The target is pyrimidine/purine nucleoside phosphorylase from Nitrosomonadales.

Target sequence: MSDRIDNVSVGKKANVFFDGKCVSHSVFFPDGSRKTVGVVLPHSKLTFNVGTPELMEISGGTCQVRIAGESGFKTYAEGSSFSVAANGSFDIHTDADAVHYVCSFG

Starting nanobody, numbered sequentially rather than by an antibody scheme: QVQLQESGGGLVQAGGSLRLSCAASGNISNIGYMGWYRQAPGKEREFVAGIQGDITLYADSVKGRFTISRDNAKNTVYLQMNSLKPEDTAVYYCAAEDLMTHRRYWGQGTQVTVSS

The predicted pose of the binder on its target:
């Protein structure tokens, strides 16, 4: 996983969810595709509902994730990733460190 | 759910102009991205233009000829199509996308036909 995304436009206004516990910026590629680059703040317990298939790549920190239909929580650290099917969901828990991610969808 | 209704398609001579509209209704509070796509017979649906906040994006084939804009008060996105060419002939579809879930919604499409 590269430390940067090149050749994109970045939306200046952040996407703010869960009363500020999750913050991201949309990035726009020349071909019209999009990703988000975001942070889940420390000590967060969030549930994301997914409408289209998603790939979550962890670019910093360590979190616990439970994907609907799977048993229990698994640990995801920097460099790891997980996929969520269309119309699925996942729970994500963060501890003392913020968790950084790139979300690809579509 | 979100409903999208396109309008403004039709038949036009090459070099002419059309303005497409797409009105969004329903549970639209989390809709961020809206865009236009098109599909010609026998081809795959392709990206034309998109808008989210102040960011606009265009396919290379339409840059300089098409302009996307949004009226947030009316929850409507527009596509101004100028200098139309026969290769712009297609069914044009509006798309909208939820910021959180990324669920994408599609309109039923509006036909644009450009005669030579």
């Amino acid at each position: 996983m590269s430390d940067r995304i090149d050749n994109v436009s970045v939306g200046k206004k952040a996407n703010v969810f869960f009363d500020g516990k999750c913050v991201s910026h949309s990035v726009f590629f020349p071909d019209g595709s999009r990703k988000t680059v975001g942070v889940v703040l420390p000590h967060s317990k969030l549930t994301f509902n997914v409408g289209t298939p998603e790939l979550m790549e962890i670019s910093g920190g360590t979190c616990q994730v439970r994907i609907a239909g799977e048993s229990g929580f698994k640990t995801y650290a920097e460099g790891s990733s997980f996929s969520v099917a269309a119309n699925g969901s996942f729970d994500i828990h963060t501890d003392a460190d913020a968790v950084h991610y790139v979300c690809s969808f579509g | 759910q979100v409903q999208l209704q396109e309008s403004g398609g039709g038949l036009v001579q090459a070099g002419g102009s059309l303005r497409l509209s797409c009105a969004a209704s329903g549970n639209i509070s989390n809709i961020g991205y809206m865009g236009w796509y098109r599909q010609a017979p026998g081809k795959e649906r392709e990206f034309v233009a998109g808008i989210q906040g102040d960011i606009t994006l265009y396919a290379d084939s339409v840059k300089g000829r098409f302009t996307i804009s949004r009226d947030n008060a009316k929850n409507t996105v527009y596509l101004q199509m100028n200098s139309l060419k026969p290769e712009d002939t297609a069914v044009y579809y509006c798309a909208a996308e939820d910021l959180m879930t990324h669920r994408r919604y599609w309109g039923q499409g509006t036909q644009v036909t450009v005669s030579s």

All structures and outcomes described here are computed predictions, not laboratory measurements.

## Round 1: Q52V

Q52V, in the binder's CDR2, scores far below the parent, which is the best design so far and here the starting nanobody. Q52 hydrogen-bonds to target S26 and rests against target F28, both on strands. With valine, the binder cannot be placed reliably on the target. Valine is shorter and its side chain cannot hydrogen-bond, so reach and polarity may both matter.

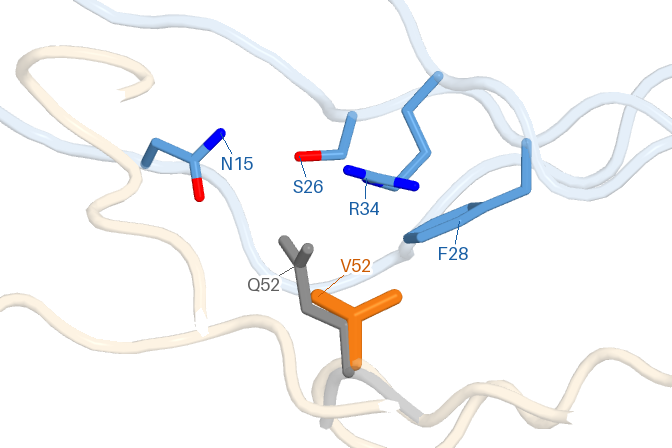
Q52V laid onto the parent's pose, with the old side chain in gray, the new one in orange, and target N15, S26, F28 and R34 in blue. Each close-up shows one of several predicted models, with close polar atoms joined by dashes; the discussion ignores those that don't recur across predictions.

## Round 2: T101N

The CDR3 mutation T101N is predicted to be very harmful. T101 lies against target N49 and V50 while its backbone hydrogen-bonds to the backbone of target G51. The variant has no dependable binding mode. Threonine's branched side chain may hold the loop in the shape that this backbone pairing needs.

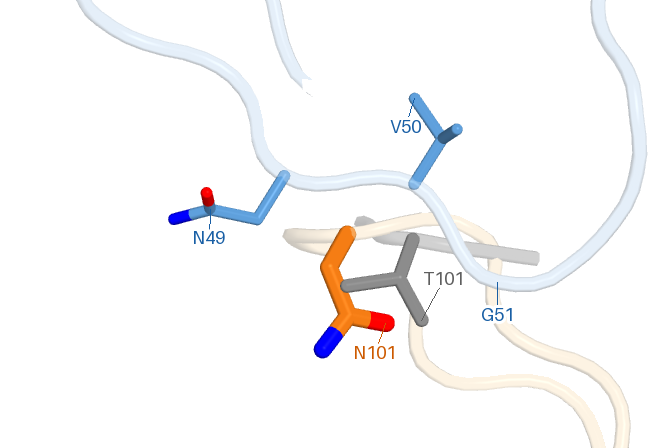
T101N beside target N49, V50 and G51.

## Round 3: Q52Y and R103T

Together, Q52Y and R103T are computed to be strongly unfavorable. In the parent, Q52 engages target S26 and F28, while R103 in CDR3 touches target G51 and hydrogen-bonds to target N87. No convincing complex emerges for the variant. Tyrosine may be a poor fit for glutamine's place, but the effects of the two mutations cannot be separated.

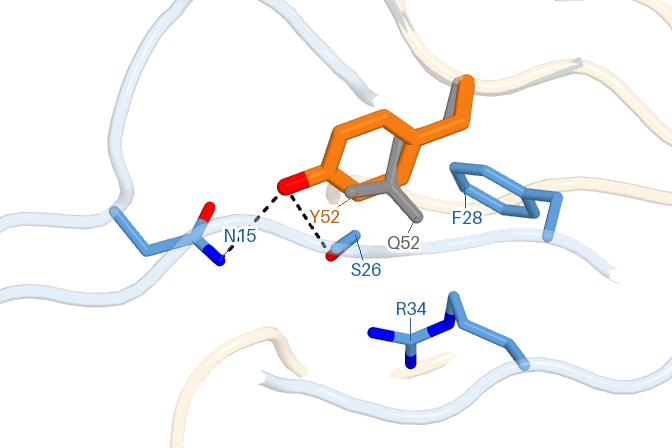
Q52Y near target N15, S26, F28 and R34.

## Round 4: I55F

I55F in CDR2 is predicted to be harmless but no improvement, so the parent stays. Phenylalanine keeps isoleucine's contact with target F28 and also reaches S9 in a target loop. Meanwhile, binder L57 loses its own contact with F28, and the gain and loss plausibly cancel.

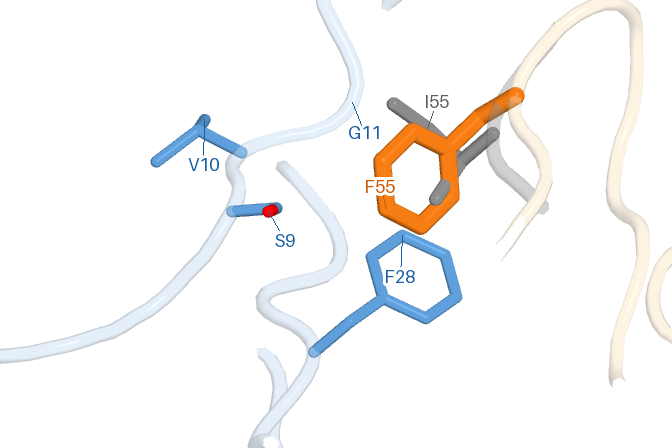
I55F with target S9, V10, G11 and F28.

## Round 5: M100S and T101S

With M100S and T101S in CDR3, the nanobody is predicted to bind much worse. The parent's M100 lies against target F17 and F18, and its T101 against target N49 and V50, whereas the variant's placement is uncertain. Serine offers less nonpolar surface at both positions, and either loss could be responsible.

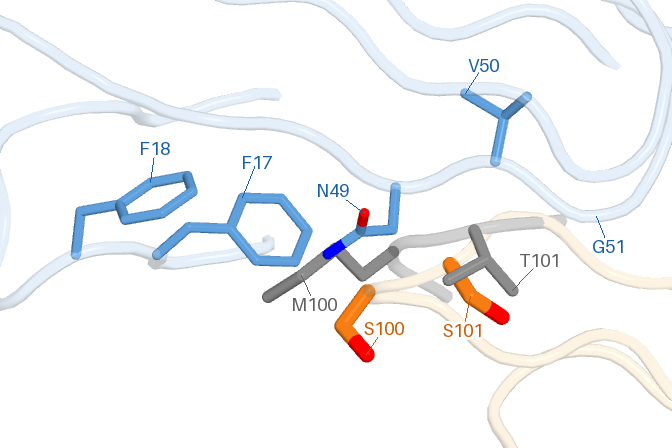
M100S and T101S among target F17, F18, N49, V50 and G51.

## Round 6: L57E

L57E in CDR2 scores far below the parent. Leucine covers part of target F28, and the glutamate variant finds no well-defined position. Putting a charge against an aromatic face costs hydration with little in return, which may contribute.

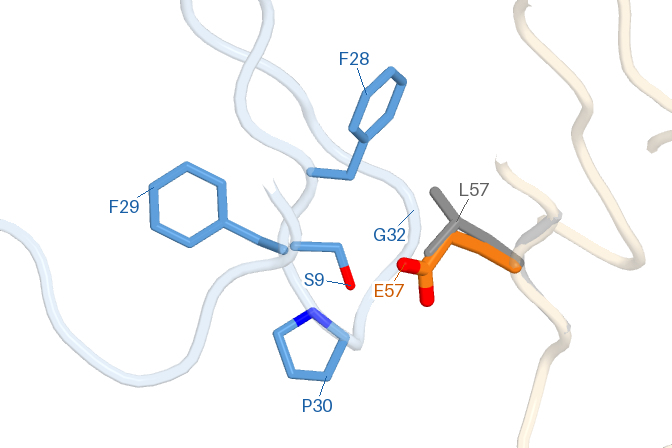
L57E laid onto the parent's pose, near target S9, F28, F29, P30 and G32.

## Round 7: R104W

R104W in CDR3 is predicted to be very harmful. R104 sits close to target R34, so removing its positive charge might be expected to relieve repulsion, yet the variant gives no trustworthy complex. The contacts do not explain this result.

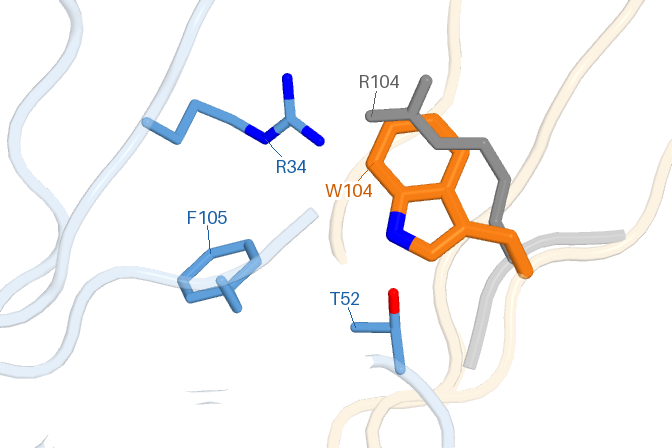
R104W laid onto the parent's pose, with target R34, T52 and F105.

## Round 8: L99H and R103N

The CDR3 pair L99H and R103N is computed to be highly unfavorable. In the parent, L99 meets target F17, and R103 meets target G51 and N87. The variant's contacts cannot be read with confidence. Polar histidine may suit the F17 ring less well than leucine does, although this round does not isolate it.

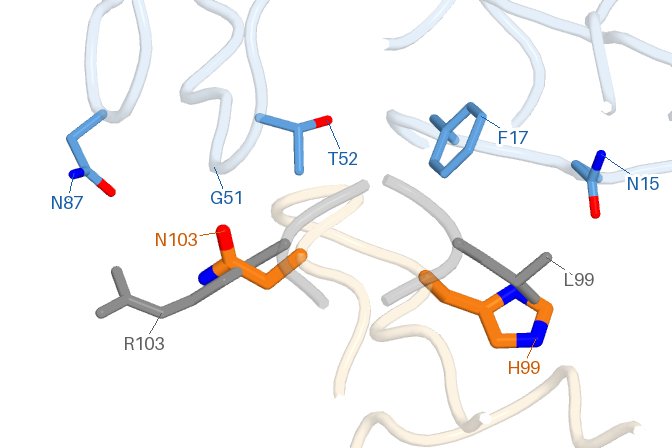
L99H and R103N with target N15, F17, G51, T52 and N87.

## Round 9: I55V

I55V is predicted to be helpful, and the variant becomes the parent. Valine touches target F28 just as isoleucine does, so the contacts offer no clear explanation. It keeps the branched, nonpolar character with one carbon fewer, and may simply fit more easily. The neutral result for the larger phenylalanine also suggests that extra bulk buys nothing here.

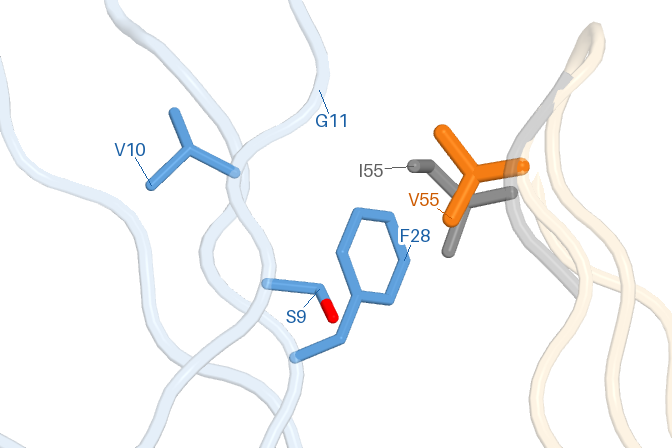
I55V beside target S9, V10, G11 and F28.

## Round 10: L57Y

L57Y scores far below the new parent. Leucine's contact with target F28 gives way to a complex too uncertain to interpret. Aromatic rings can stack favorably, but only with enough room and a suitable angle, which this site may not provide.

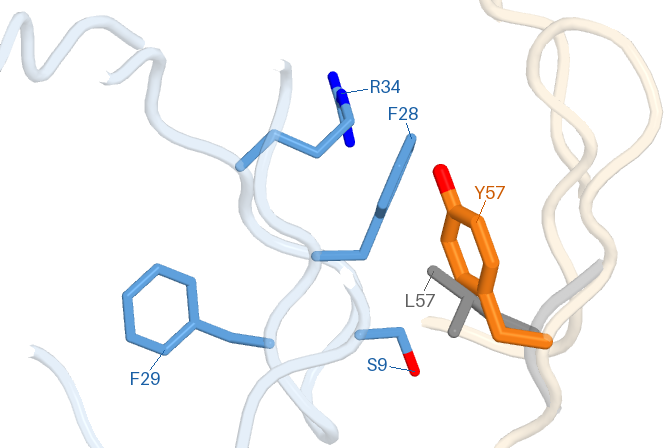
L57Y laid onto the parent's pose, near target S9, F28, F29 and R34.

## Round 11: R103E

R103E scores about level with the parent and is not kept. In this parent, R103 touches target G51 but no longer shows the hydrogen bond to target N87, and glutamate preserves the G51 contact. Tolerance of a charge reversal suggests that charge matters little here. It also casts suspicion on Q52Y and L99H in the earlier pairs, although those rounds put different residues at position 103.

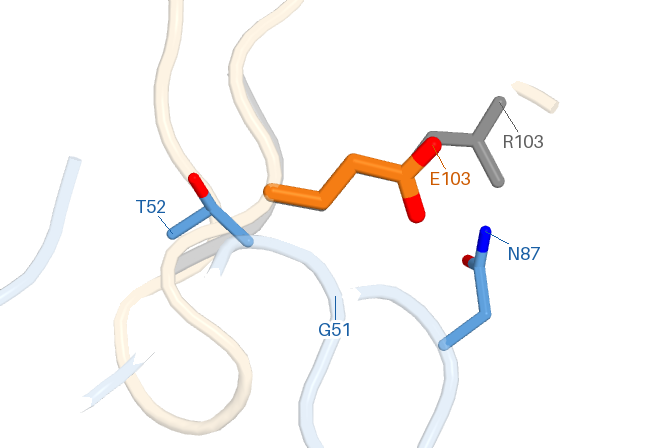
R103E next to target G51, T52 and N87.

## Round 12: Y33H and E97S

Combining Y33H in CDR1 with E97S in CDR3 is predicted to be very harmful. Both original residues engage target R34, Y33 by packing and E97 through a salt bridge, and E97 also touches target F105. The variant has no reliable placement. Serine cannot form the salt bridge, a plausible cause, but the smaller ring at position 33 may share the blame.

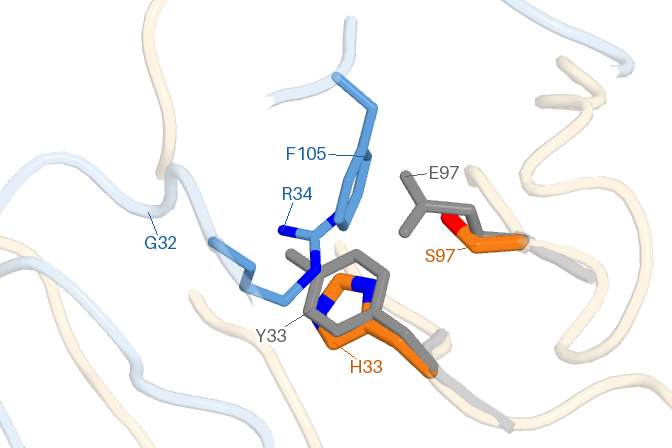
Y33H and E97S laid onto the parent's pose, with target G32, R34 and F105.

## Round 13: L57F

The L57F variant is predicted to bind much worse. Leucine sits against target F28, whereas phenylalanine leaves the binding arrangement unresolved. Because phenylalanine lacks tyrosine's hydroxyl and also fares badly, the bulky, rigid ring is the likelier problem in both.

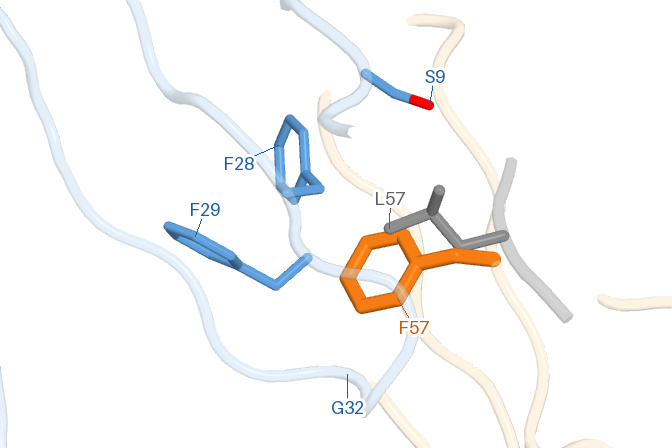
L57F beside target S9, F28, F29 and G32.

## Round 14: H102Q

H102Q in CDR3 is computed to be strongly unfavorable. H102 hydrogen-bonds to target E54 and leans on target F105, and no clear binding mode survives its replacement. Glutamine can also form hydrogen bonds, so the flat ring of histidine, or the direction in which it presents its nitrogens, probably matters.

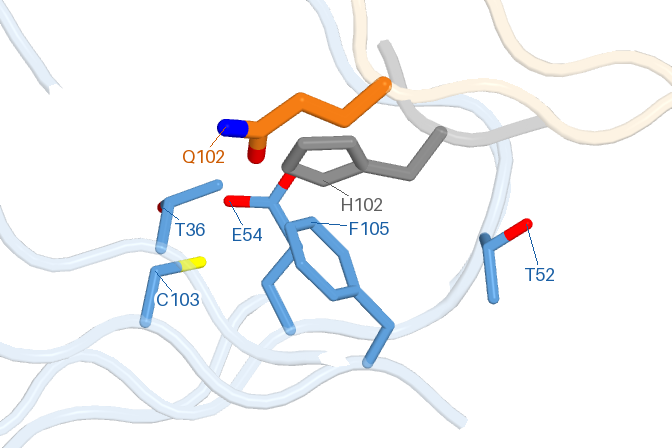
H102Q among target T36, T52, E54, C103 and F105.

## Round 15: N30G and Y33W

The CDR1 combination of N30G and Y33W scores above the parent, and both mutations are carried forward. Position 30 makes no persistent target contact before or after. Tryptophan at position 33 keeps tyrosine's contact with target R34 and extends to target F28, while binder H102 gains a contact with target T52.

The broader ring, spanning an arginine and an aromatic residue, is an appealing explanation. However, glycine could help by changing the loop's shape, and neither mutation is tested alone.

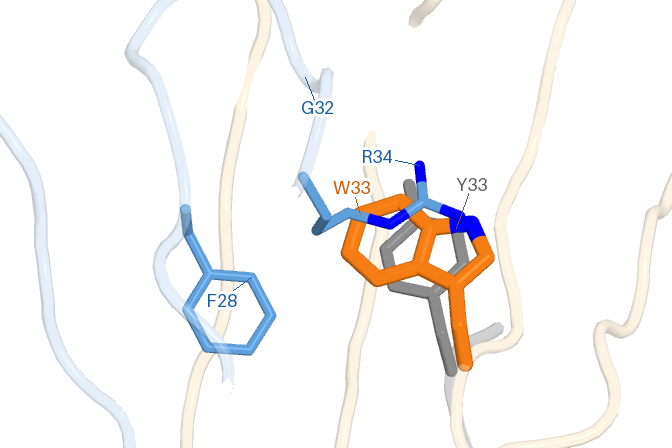
Y33W with target F28, G32 and R34.

## Round 16: L57I

L57I is computed to be favorable and joins the parent. Isoleucine retains leucine's contact with target F28 and adds P30 in the adjoining target loop. The two side chains are equal in size and similarly nonpolar, but isoleucine branches closer to the backbone, so the gain probably comes from shape.

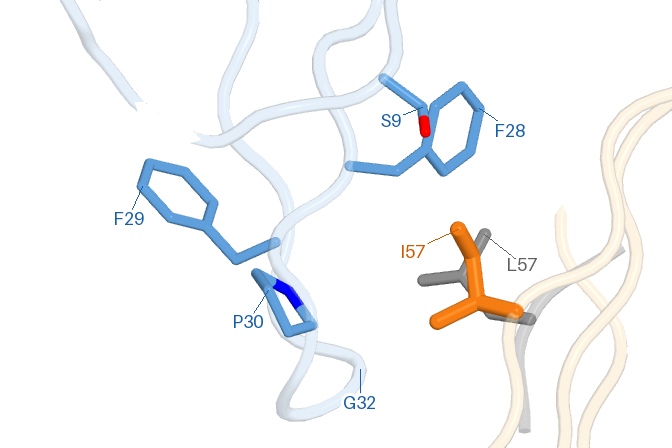
L57I near target S9, F28, F29, P30 and G32.

## Round 17: I57M

With I57M the nanobody is predicted to bind worse, so isoleucine stays. Methionine still reaches target F28 but loses target P30. The setback is milder than those seen with glutamate or the aromatics on earlier parents. This fits a site that accommodates a flexible nonpolar chain but prefers a compact, branched one.

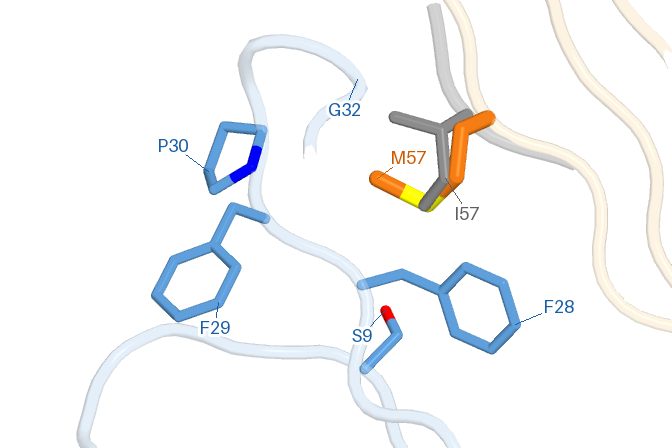
I57M near target S9, F28, F29, P30 and G32.

## Round 18: R104Y

R104Y scores far below the parent. R104 still lies near the positive charge of target R34, yet tyrosine, like tryptophan, leaves the binder without a credible position. Arginine may support the conformation of CDR3, or aromatic rings may not fit, but the contacts establish neither.

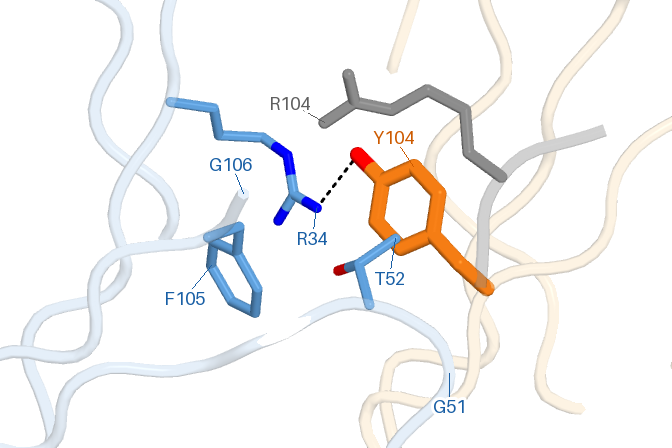
R104Y with target R34, G51, T52, F105 and G106.

## Round 19: T101W

T101W is predicted to be very harmful. In this parent, T101 touches target N49 and keeps its backbone hydrogen bond to target G51, while the variant cannot be positioned with any certainty. Where two backbones approach so closely, there may be little room for tryptophan. Since the much smaller asparagine also scores poorly, threonine's particular shape seems important.

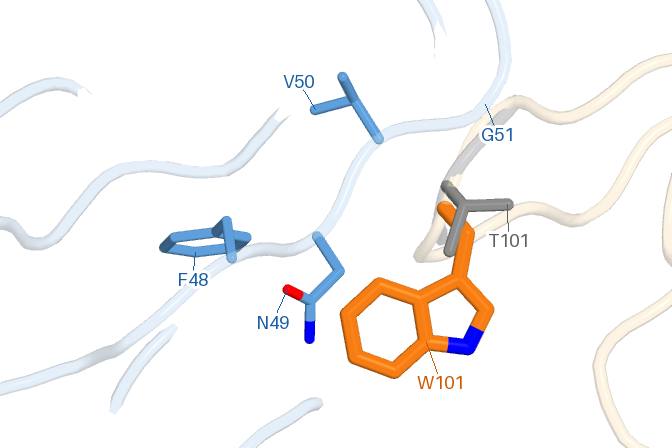
T101W beside target F48, N49, V50 and G51.

## The resulting design

The best design carries N30G, Y33W, I55V and L57I. It scores far above the starting nanobody, and its interface is predicted with confidence.

Final sequence: QVQLQESGGGLVQAGGSLRLSCAASGNISGIGWMGWYRQAPGKEREFVAGIQGDVTIYADSVKGRFTISRDNAKNTVYLQMNSLKPEDTAVYYCAAEDLMTHRRYWGQGTQVTVSS

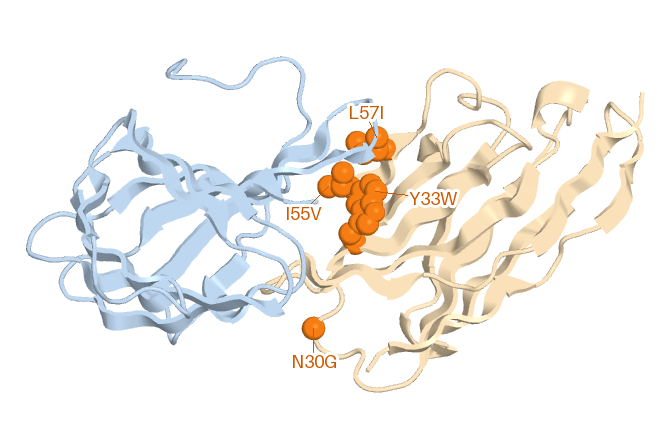
The whole final complex, with the target in pale blue, the binder in pale orange, and the side chains that differ from the start as orange spheres.

## What this target wants from a binder

The predictions favor closely fitted nonpolar packing around target F28. On the binder, that means a small valine at 55, an isoleucine at 57 that also reaches target P30, and a tryptophan at 33 spanning target F28 and R34, the last tested only alongside glycine at 30. Nearby, framework residue F47 touches target D31 and G32, though its importance is untested.

They also favor keeping the binder's polar anchors: glutamine at 52 for target S26, threonine at 101 for the backbone pairing with target G51, and histidine at 102 for target E54 and F105. Paired mutations give less direct support for retaining the E97 salt bridge to target R34 and the nonpolar L99 and M100 against target F17. Position 103 accepts either arginine or glutamate.

The predictions disfavor glutamate, aromatic rings and, less severely, methionine at 57, along with valine at 52, asparagine or tryptophan at 101, and glutamine at 102. Aromatic replacements for R104 also fare badly, despite the like charge beside it. Overall, the computed gains come with modest changes of size and shape around target F28 that leave the polar anchors intact.